# Nanobody mutants against a barstar domain

The site posed a mixed chemical problem: its largely helical surface set aromatic and aliphatic side chains beside charged and polar ones. A binder had to cover the greasy groups without stranding the polar ones away from water or a partner. The target was a bacterial barstar (barnase inhibitor) domain-containing protein, and the binder was a nanobody.

Target sequence: MVHIDANLITDWQTFHSVFAETFGFPKFYGLNMNAWVDCLSYLDDPSAEMSTVHVQPGQTLALVIDNAQSFKHRCPEQFEALVECAAFVNWRVVVAGGAPLLALAFYV

Starting nanobody and first lead: DVQLVESGGGLVQPGGSLRLSCAASGFTFGTFYAGWFRQAPGKEREFIGAISRNEAFTYYEVSEKGRFTISRDNSKNTLYLQMNSLRPEDTAVYYCAAHRISGSRRRTAYWGQGTLVTVSS

A model of the two together, with the target as the first chain:
Amino acid sequence: MVHIDANLITDWQTFHSVFAETFGFPKFYGLNMNAWVDCLSYLDDPSAEMSTVHVQPGQTLALVIDNAQSFKHRCPEQFEALVECAAFVNWRVVVAGGAPLLALAFYV
Amino acid sequence: DVQLVESGGGLVQPGGSLRLSCAASGFTFGTFYAGWFRQAPGKEREFIGAISRNEAFTYYEVSEKGRFTISRDNSKNTLYLQMNSLRPEDTAVYYCAAHRISGSRRRTAYWGQGTLVTVSS
Repeated sequence: MVHIDANLITDWQTFHSVFAETFGFPKFYGLNMNAWVDCLSYLDDPSAEMSTVHVQPGQTLALVIDNAQSFKHRCPEQFEALVECAAFVNWRVVVAGGAPLLALAFYV
Repeated sequence: DVQLVESGGGLVQPGGSLRLSCAASGFTFGTFYAGWFRQAPGKEREFIGAISRNEAFTYYEVSEKGRFTISRDNSKNTLYLQMNSLRPEDTAVYYCAAHRISGSRRRTAYWGQGTLVTVSS
């Protein structure tokens, strides 16, 4: 389980820096949602070196967004991107009949 | 009945462009994530990319970024794939797929039957 304190997110720059710090994204991280999805798509593959946070194959990472209501109000674009692009992380696995790689948890 | 039907495949010369369509019926298309896959002869099915329900967000596999563009028109229940600068290695059967958002215990992915794209001189 991983927690994100969304009070630290006030714009796109802080969105990407908070996630990159928390998950340990590589130095070449492109600071965009395609790169965000790319990095998180390898949570079950440590050898890809796309994050320092991992799960075993077939397991799901719970991603808890603390302070989500204030985050959604303050940064609606970033909140929407989080919700929608998390689905892209799971897309390959779910269409192949597998368990999701990432699950969001929050109150709004 | 839920159906996805691809069209627009065919023979195209290297360097050419082609636009594929995927017509959805039997469900409210705008409530689904949608995406494109392809399968070249002798290879596993390969993910190309996906688009969010409201069209605001797209994701592309890195190897295909820049040449392919996914879009959708929810009023026409149609998903599109614009392919530019086509190469012989793009020869494959192209499939559209649709998926409901996770959070239900009854999760379903729907697939089309595919449309063949051949890139050859």

Every structure and outcome here was computed, not measured. Numbering runs sequentially along each chain rather than by an antibody scheme, and all mutations were in the binder.

## 1. Y to A at position 33

Honestly, the mutant with Y to A at position 33 looked like a large step backward in the prediction. In CDR1, Y33 had hydrogen-bonded to target E84 and rested against target E84, A87, F88 and W91. With alanine, the complex could not be modelled reliably, probably because a methyl group covered too little of this patch.

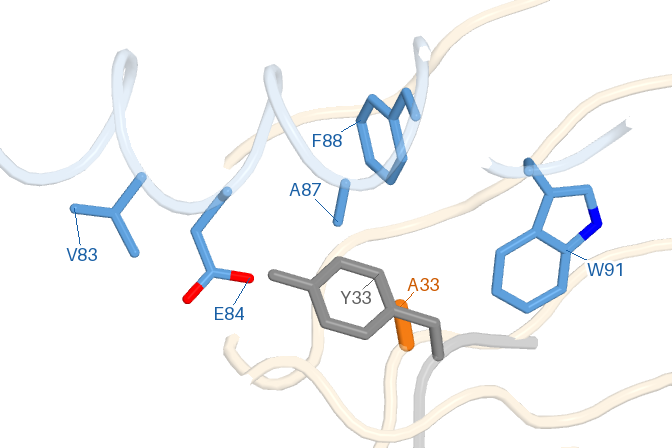
Y to A at position 33, with the old side chain gray, the new one orange, and target E84, A87, F88 and W91 blue. Here and below, any dashes link polar atoms that lie close in one sampled model; the text counts only contacts that most of the models share.

## 2. I to N at position 51, T to K at position 58

Per the model, binding after I to N at position 51 and T to K at position 58 moved sharply downward from the current lead. Both original CDR2 residues had only grazed target F88, with T58 also brushing target N34, yet the mutant had no dependable placement. Such faint contacts did not explain the loss.

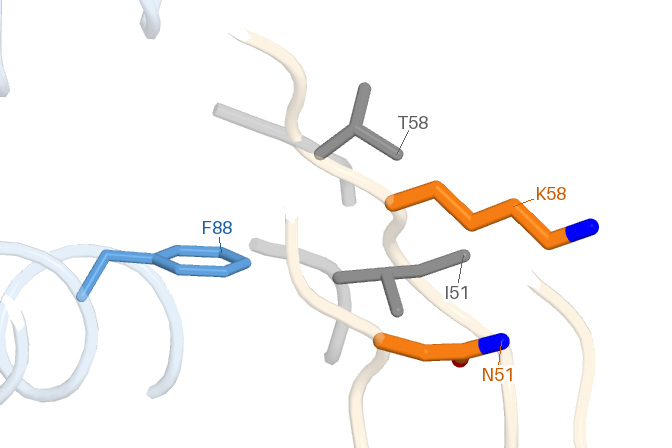
I to N at position 51 and T to K at position 58, with target F88.

## 3. F to V at position 57, T to L at position 58

Within the binder, F to V at position 57 with T to L at position 58 greatly decreased predicted affinity. The CDR2 ring of F57 had spanned target E80, A81, E84, C85 and F88, while binder T58 was peripheral. No convincing complex emerged. Valine plausibly lacked the ring's reach, although the pairing left the blame uncertain.

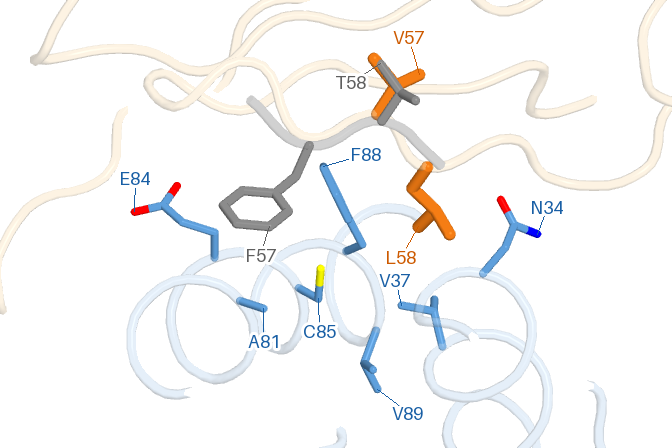
F to V at position 57 and T to L at position 58, laid onto the earlier pose beside target N34, A81, E84, C85 and F88.

## 4. Y to I at position 33, R to I at position 106

Entry note: the mutant with Y to I at position 33 and R to I at position 106 was predicted to bind more tightly than the current lead. Binder I33 gave up the hydrogen bond to target E84 but stayed against target F88 and W91. In CDR3, R106 had lacked a consistent partner, whereas I106 met target N90 and W91. Binder S104 also reached target A103, while binder F47 lost target W91.

Two branched hydrocarbons around the target's tryptophan seemed a good chemical match, though neither could be credited alone. Both were carried forward.

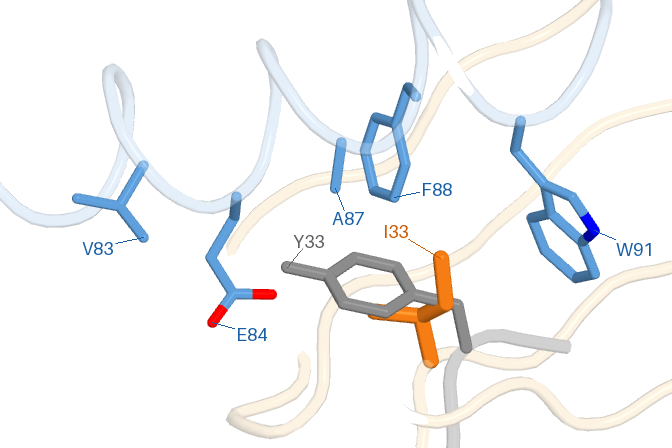
Y to I at position 33, with target E84, A87, F88 and W91.

## 5. I to R at position 33, A to G at position 50

The mutant with I to R at position 33 and A to G at position 50 honestly looked like a major computed setback. Binder I33 and A50 had both touched target F88 and W91, and the mutant could not be placed with confidence. Arginine may have forced a charge against those rings, while glycine removed a methyl group and may have loosened CDR2.

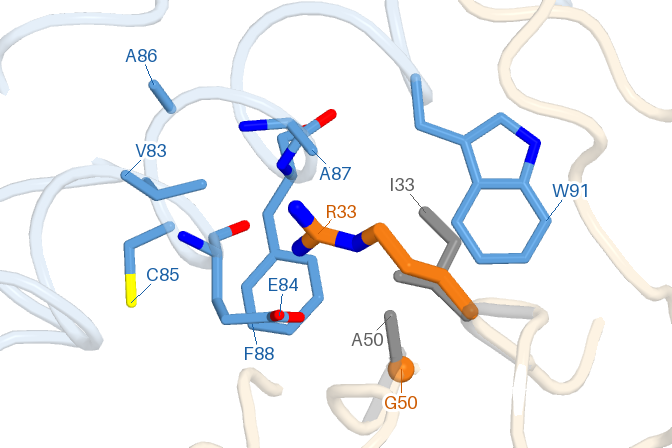
I to R at position 33 and A to G at position 50, laid onto the earlier pose beside target E84, F88 and W91.

## 6. R to E at position 53, T to E at position 58

Modelled binding after R to E at position 53 and T to E at position 58 fell far below the current lead. In CDR2, R53 had held target E84 through a salt bridge and a backbone hydrogen bond, while T58 made only glancing contacts. The mutant's binding geometry was unresolved. Repulsion from target E84 was a likely cause, but the charge reversal was not tested alone.

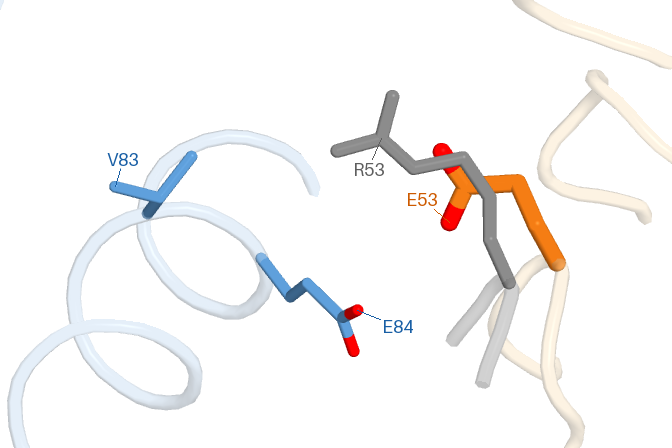
R to E at position 53, with target V83 and E84.

## 7. I to M at position 33, T to V at position 108

Changing I to M at position 33 and T to V at position 108 decreased the binder's expected affinity. Binder M33 still met target F88 and W91, and CDR3 position 108 had no lasting contact before or after. Binder Y59 lost its hydrogen bond to target R92, but the contacts offered no clear link to either mutation.

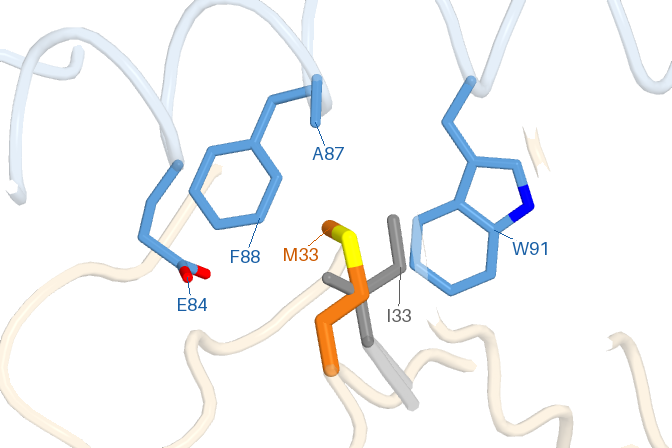
I to M at position 33, with target E84, A87, F88 and W91.

## 8. I to V at position 33, I to E at position 106

Entry note: the mutant with I to V at position 33 and I to E at position 106 was predicted to bind far less tightly than the current lead. Binder V33 retained target F88 and W91, but E106 let go of target N90 and W91. Binder S104 lost target A103, although binder F47 regained target W91. This suggested that a carboxylate was a poor substitute for hydrocarbon at 106, without clearing the smaller valine.

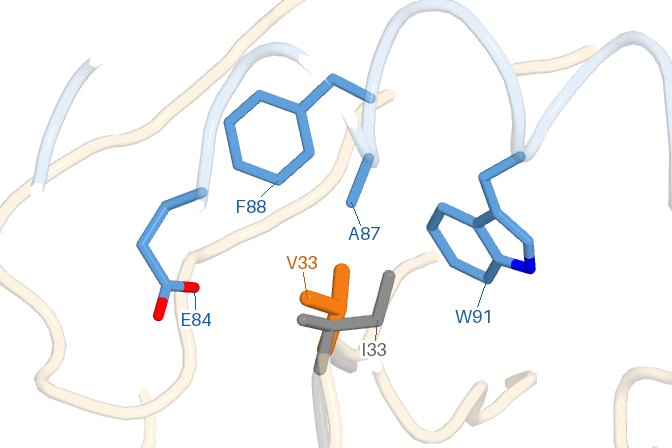
I to V at position 33, with target E84, A87, F88 and W91.

## 9. H to A at position 99

Honestly, H to A at position 99 looked like a large improvement in the model. This CDR3 position touched target W91 both before and after. Binder I33 gained target E84 and binder F47 recovered target W91, while binder Y59 lost its hydrogen bond to target R92. The bulkier, more polar histidine may have crowded the tryptophan, so that trimming it let neighbours settle closer. This mutant became the current lead.

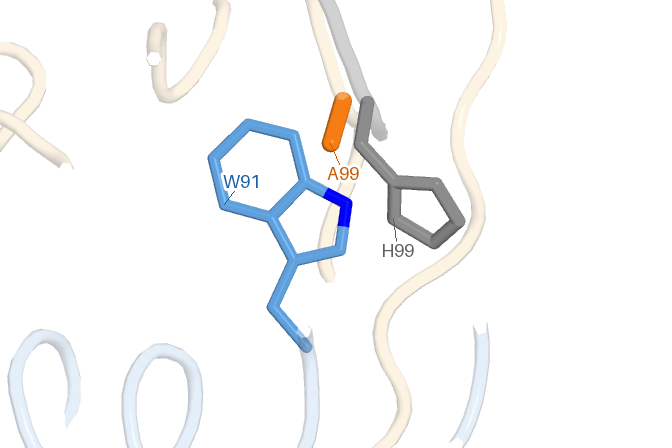
H to A at position 99, with target W91.

## 10. F to Y at position 57, Y to L at position 59

Per the model, binding after F to Y at position 57 and Y to L at position 59 dropped steeply from the current lead. Binder F57 had contacted target W12, M33, E80, A81 and C85, of which Y57 kept only M33 and C85. Binder L59 retained target V37 and F88 but lost target N34 and the hydrogen bond to target D38.

Binder I33 and S52 also left target E84, and binder F47 left target W91. New contacts from binder T58 and V62 to target N34 and Y42, respectively, did not compensate. An added hydroxyl at 57 and a missing one at 59 may together have shifted the fit.

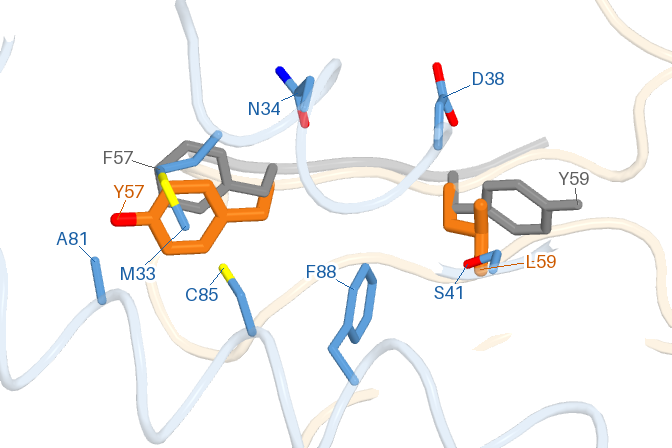
F to Y at position 57 and Y to L at position 59, with the old binder laid onto the new pose beside target M33, D38, C85 and F88.

## 11. N to T at position 54

Within the binder, N to T at position 54 left predicted affinity about unchanged. In CDR2, N54 had skimmed target E80, and T54 hydrogen-bonded to it. Such a bond may merely replace one with water. The current lead stood.

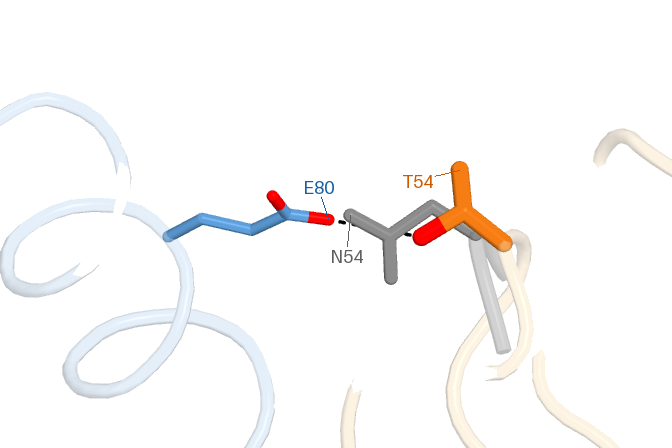
N to T at position 54, with target E80.

## 12. N to T at position 54, R to E at position 105

Entry note: the mutant with N to T at position 54 and R to E at position 105 was predicted to bind about as tightly as the current lead. This time binder T54 had no persistent partner, suggesting that its bond to target E80 was fragile. CDR3 position 105 stayed unengaged, and the pair was not kept.

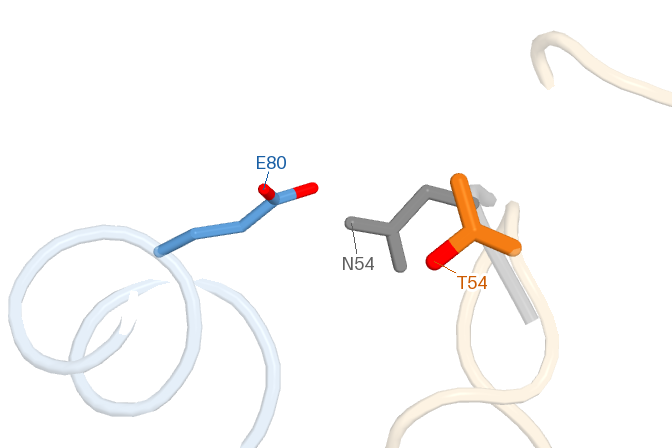
N to T at position 54 in the double mutant, with target E80.

## 13. R to E at position 105

On its own, R to E at position 105 honestly looked like a wash in the prediction. Neither side chain held on to the target, which probably explained why even a charge reversal was tolerated. The current lead kept its arginine.

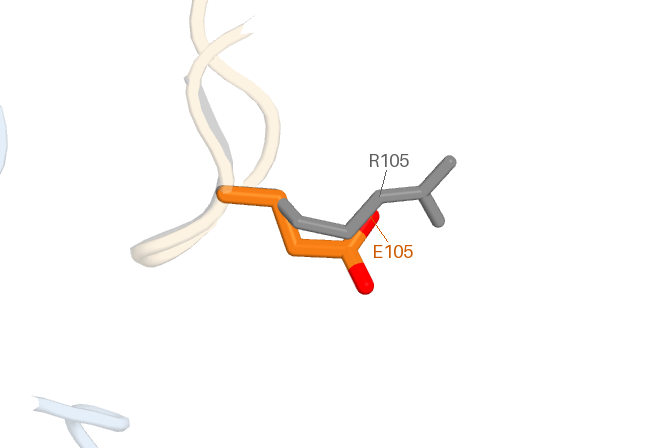
R to E at position 105, with no target residue near enough to draw.

## 14. N to T at position 54, E to G at position 55

Computed binding after N to T at position 54 and E to G at position 55 moved upward from the current lead. Binder position 54 still only brushed target E80, and 55 had no stable contact either way, so contacts did not explain the gain. Because threonine alone had been neutral, the glycine appeared responsible, at least alongside it. It may have eased the CDR2 turn or removed a negative charge near an acidic surface. Both mutations were carried forward.

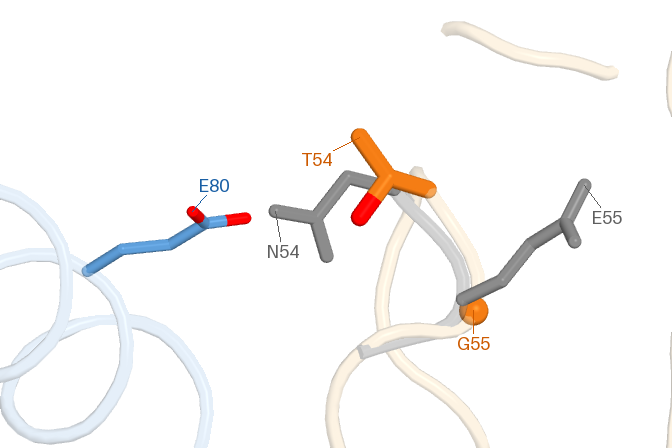
N to T at position 54 and E to G at position 55, with target E80.

## 15. S to T at position 104, T to W at position 108

Within CDR3, S to T at position 104 with T to W at position 108 greatly decreased predicted affinity. Binder S104 had hydrogen-bonded to the backbone of target L102 and L104. T104 kept the first bond and added one to target N90, but lost the second and its contact with target A86. Binder T108 had by now formed a hydrogen bond to target W91, which W108 replaced with simple packing.

Binder I33, F37 and F47 lost target W91, V95 and R92, respectively, despite new contacts from binder R53 and I101. The added bulk may have tilted the binder off the aromatic patch.

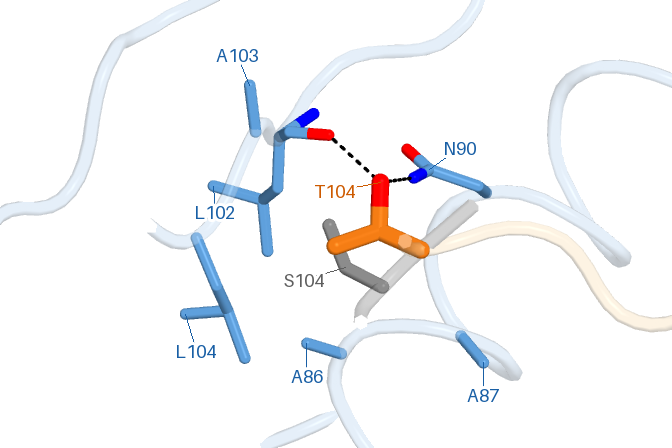
S to T at position 104, with target A86, N90, L102, A103 and L104.

## 16. Y to L at position 59

Entry note: the mutant with Y to L at position 59 was predicted to bind less tightly than the current lead. Leucine preserved packing with target N34, V37 and F88 but could not hydrogen-bond to target D38. Binder K65 also lost its salt bridge to that aspartate, and binder I33 and F47 lost target E84 and W91, respectively. Tyrosine apparently suited this spot by supplying both a ring and a polar tip, and it was retained.

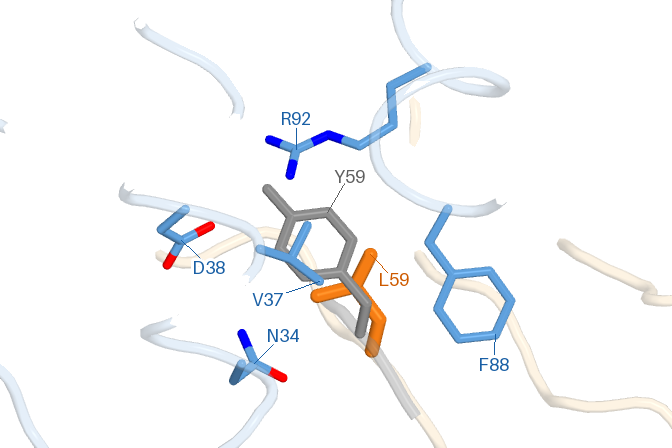
Y to L at position 59, with target N34, V37, D38, F88 and R92.

## The best design

The lead from mutant 14 ranked best, far above the start in predicted binding. It carried Y to I at position 33, N to T at 54, E to G at 55, H to A at 99 and R to I at 106.

Final sequence: DVQLVESGGGLVQPGGSLRLSCAASGFTFGTFIAGWFRQAPGKEREFIGAISRTGAFTYYEVSEKGRFTISRDNSKNTLYLQMNSLRPEDTAVYYCAAARISGSRIRTAYWGQGTLVTVSS

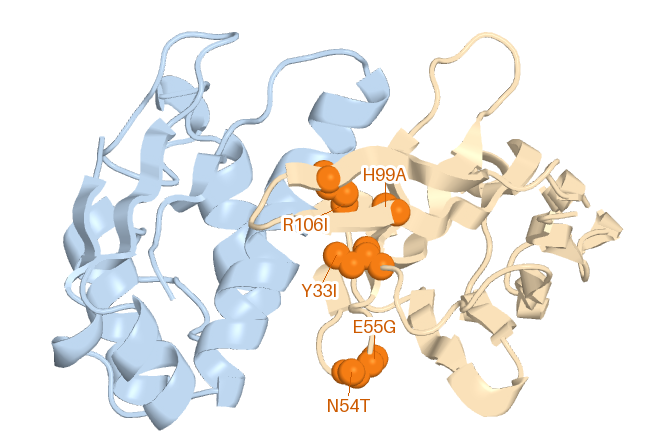
The final complex, with the target pale blue, the binder pale orange and side chains that differ from the start as orange spheres.

## What this target wants

The predictions favored a close, mostly nonpolar fit around target F88, W91 and V95. On the binder, that meant isoleucines at 33 and 106 and a small alanine at 99, supported by A50 and framework F37, F47 and W111. Phenylalanine at binder 57 covered the neighbouring patch around target M33 and C85.

Around this core, the favored designs matched polar partners: binder R53 with target E84, binder Y59 and K65 with target D38, and binder E61 with target R92. Small hydroxyl side chains at binder 104 and 108 bonded to the target's strand and W91, respectively. Glycine at 55 was favored alongside threonine at 54, while 105 tolerated either charge.

The predictions argued directly against alanine at 33, leucine at 59 and histidine at 99. Less certainly, because the mutations came in pairs, they disfavored charge at 33 or 106, an acid at 53, replacing the phenylalanine at 57, and extra bulk at 104 and 108.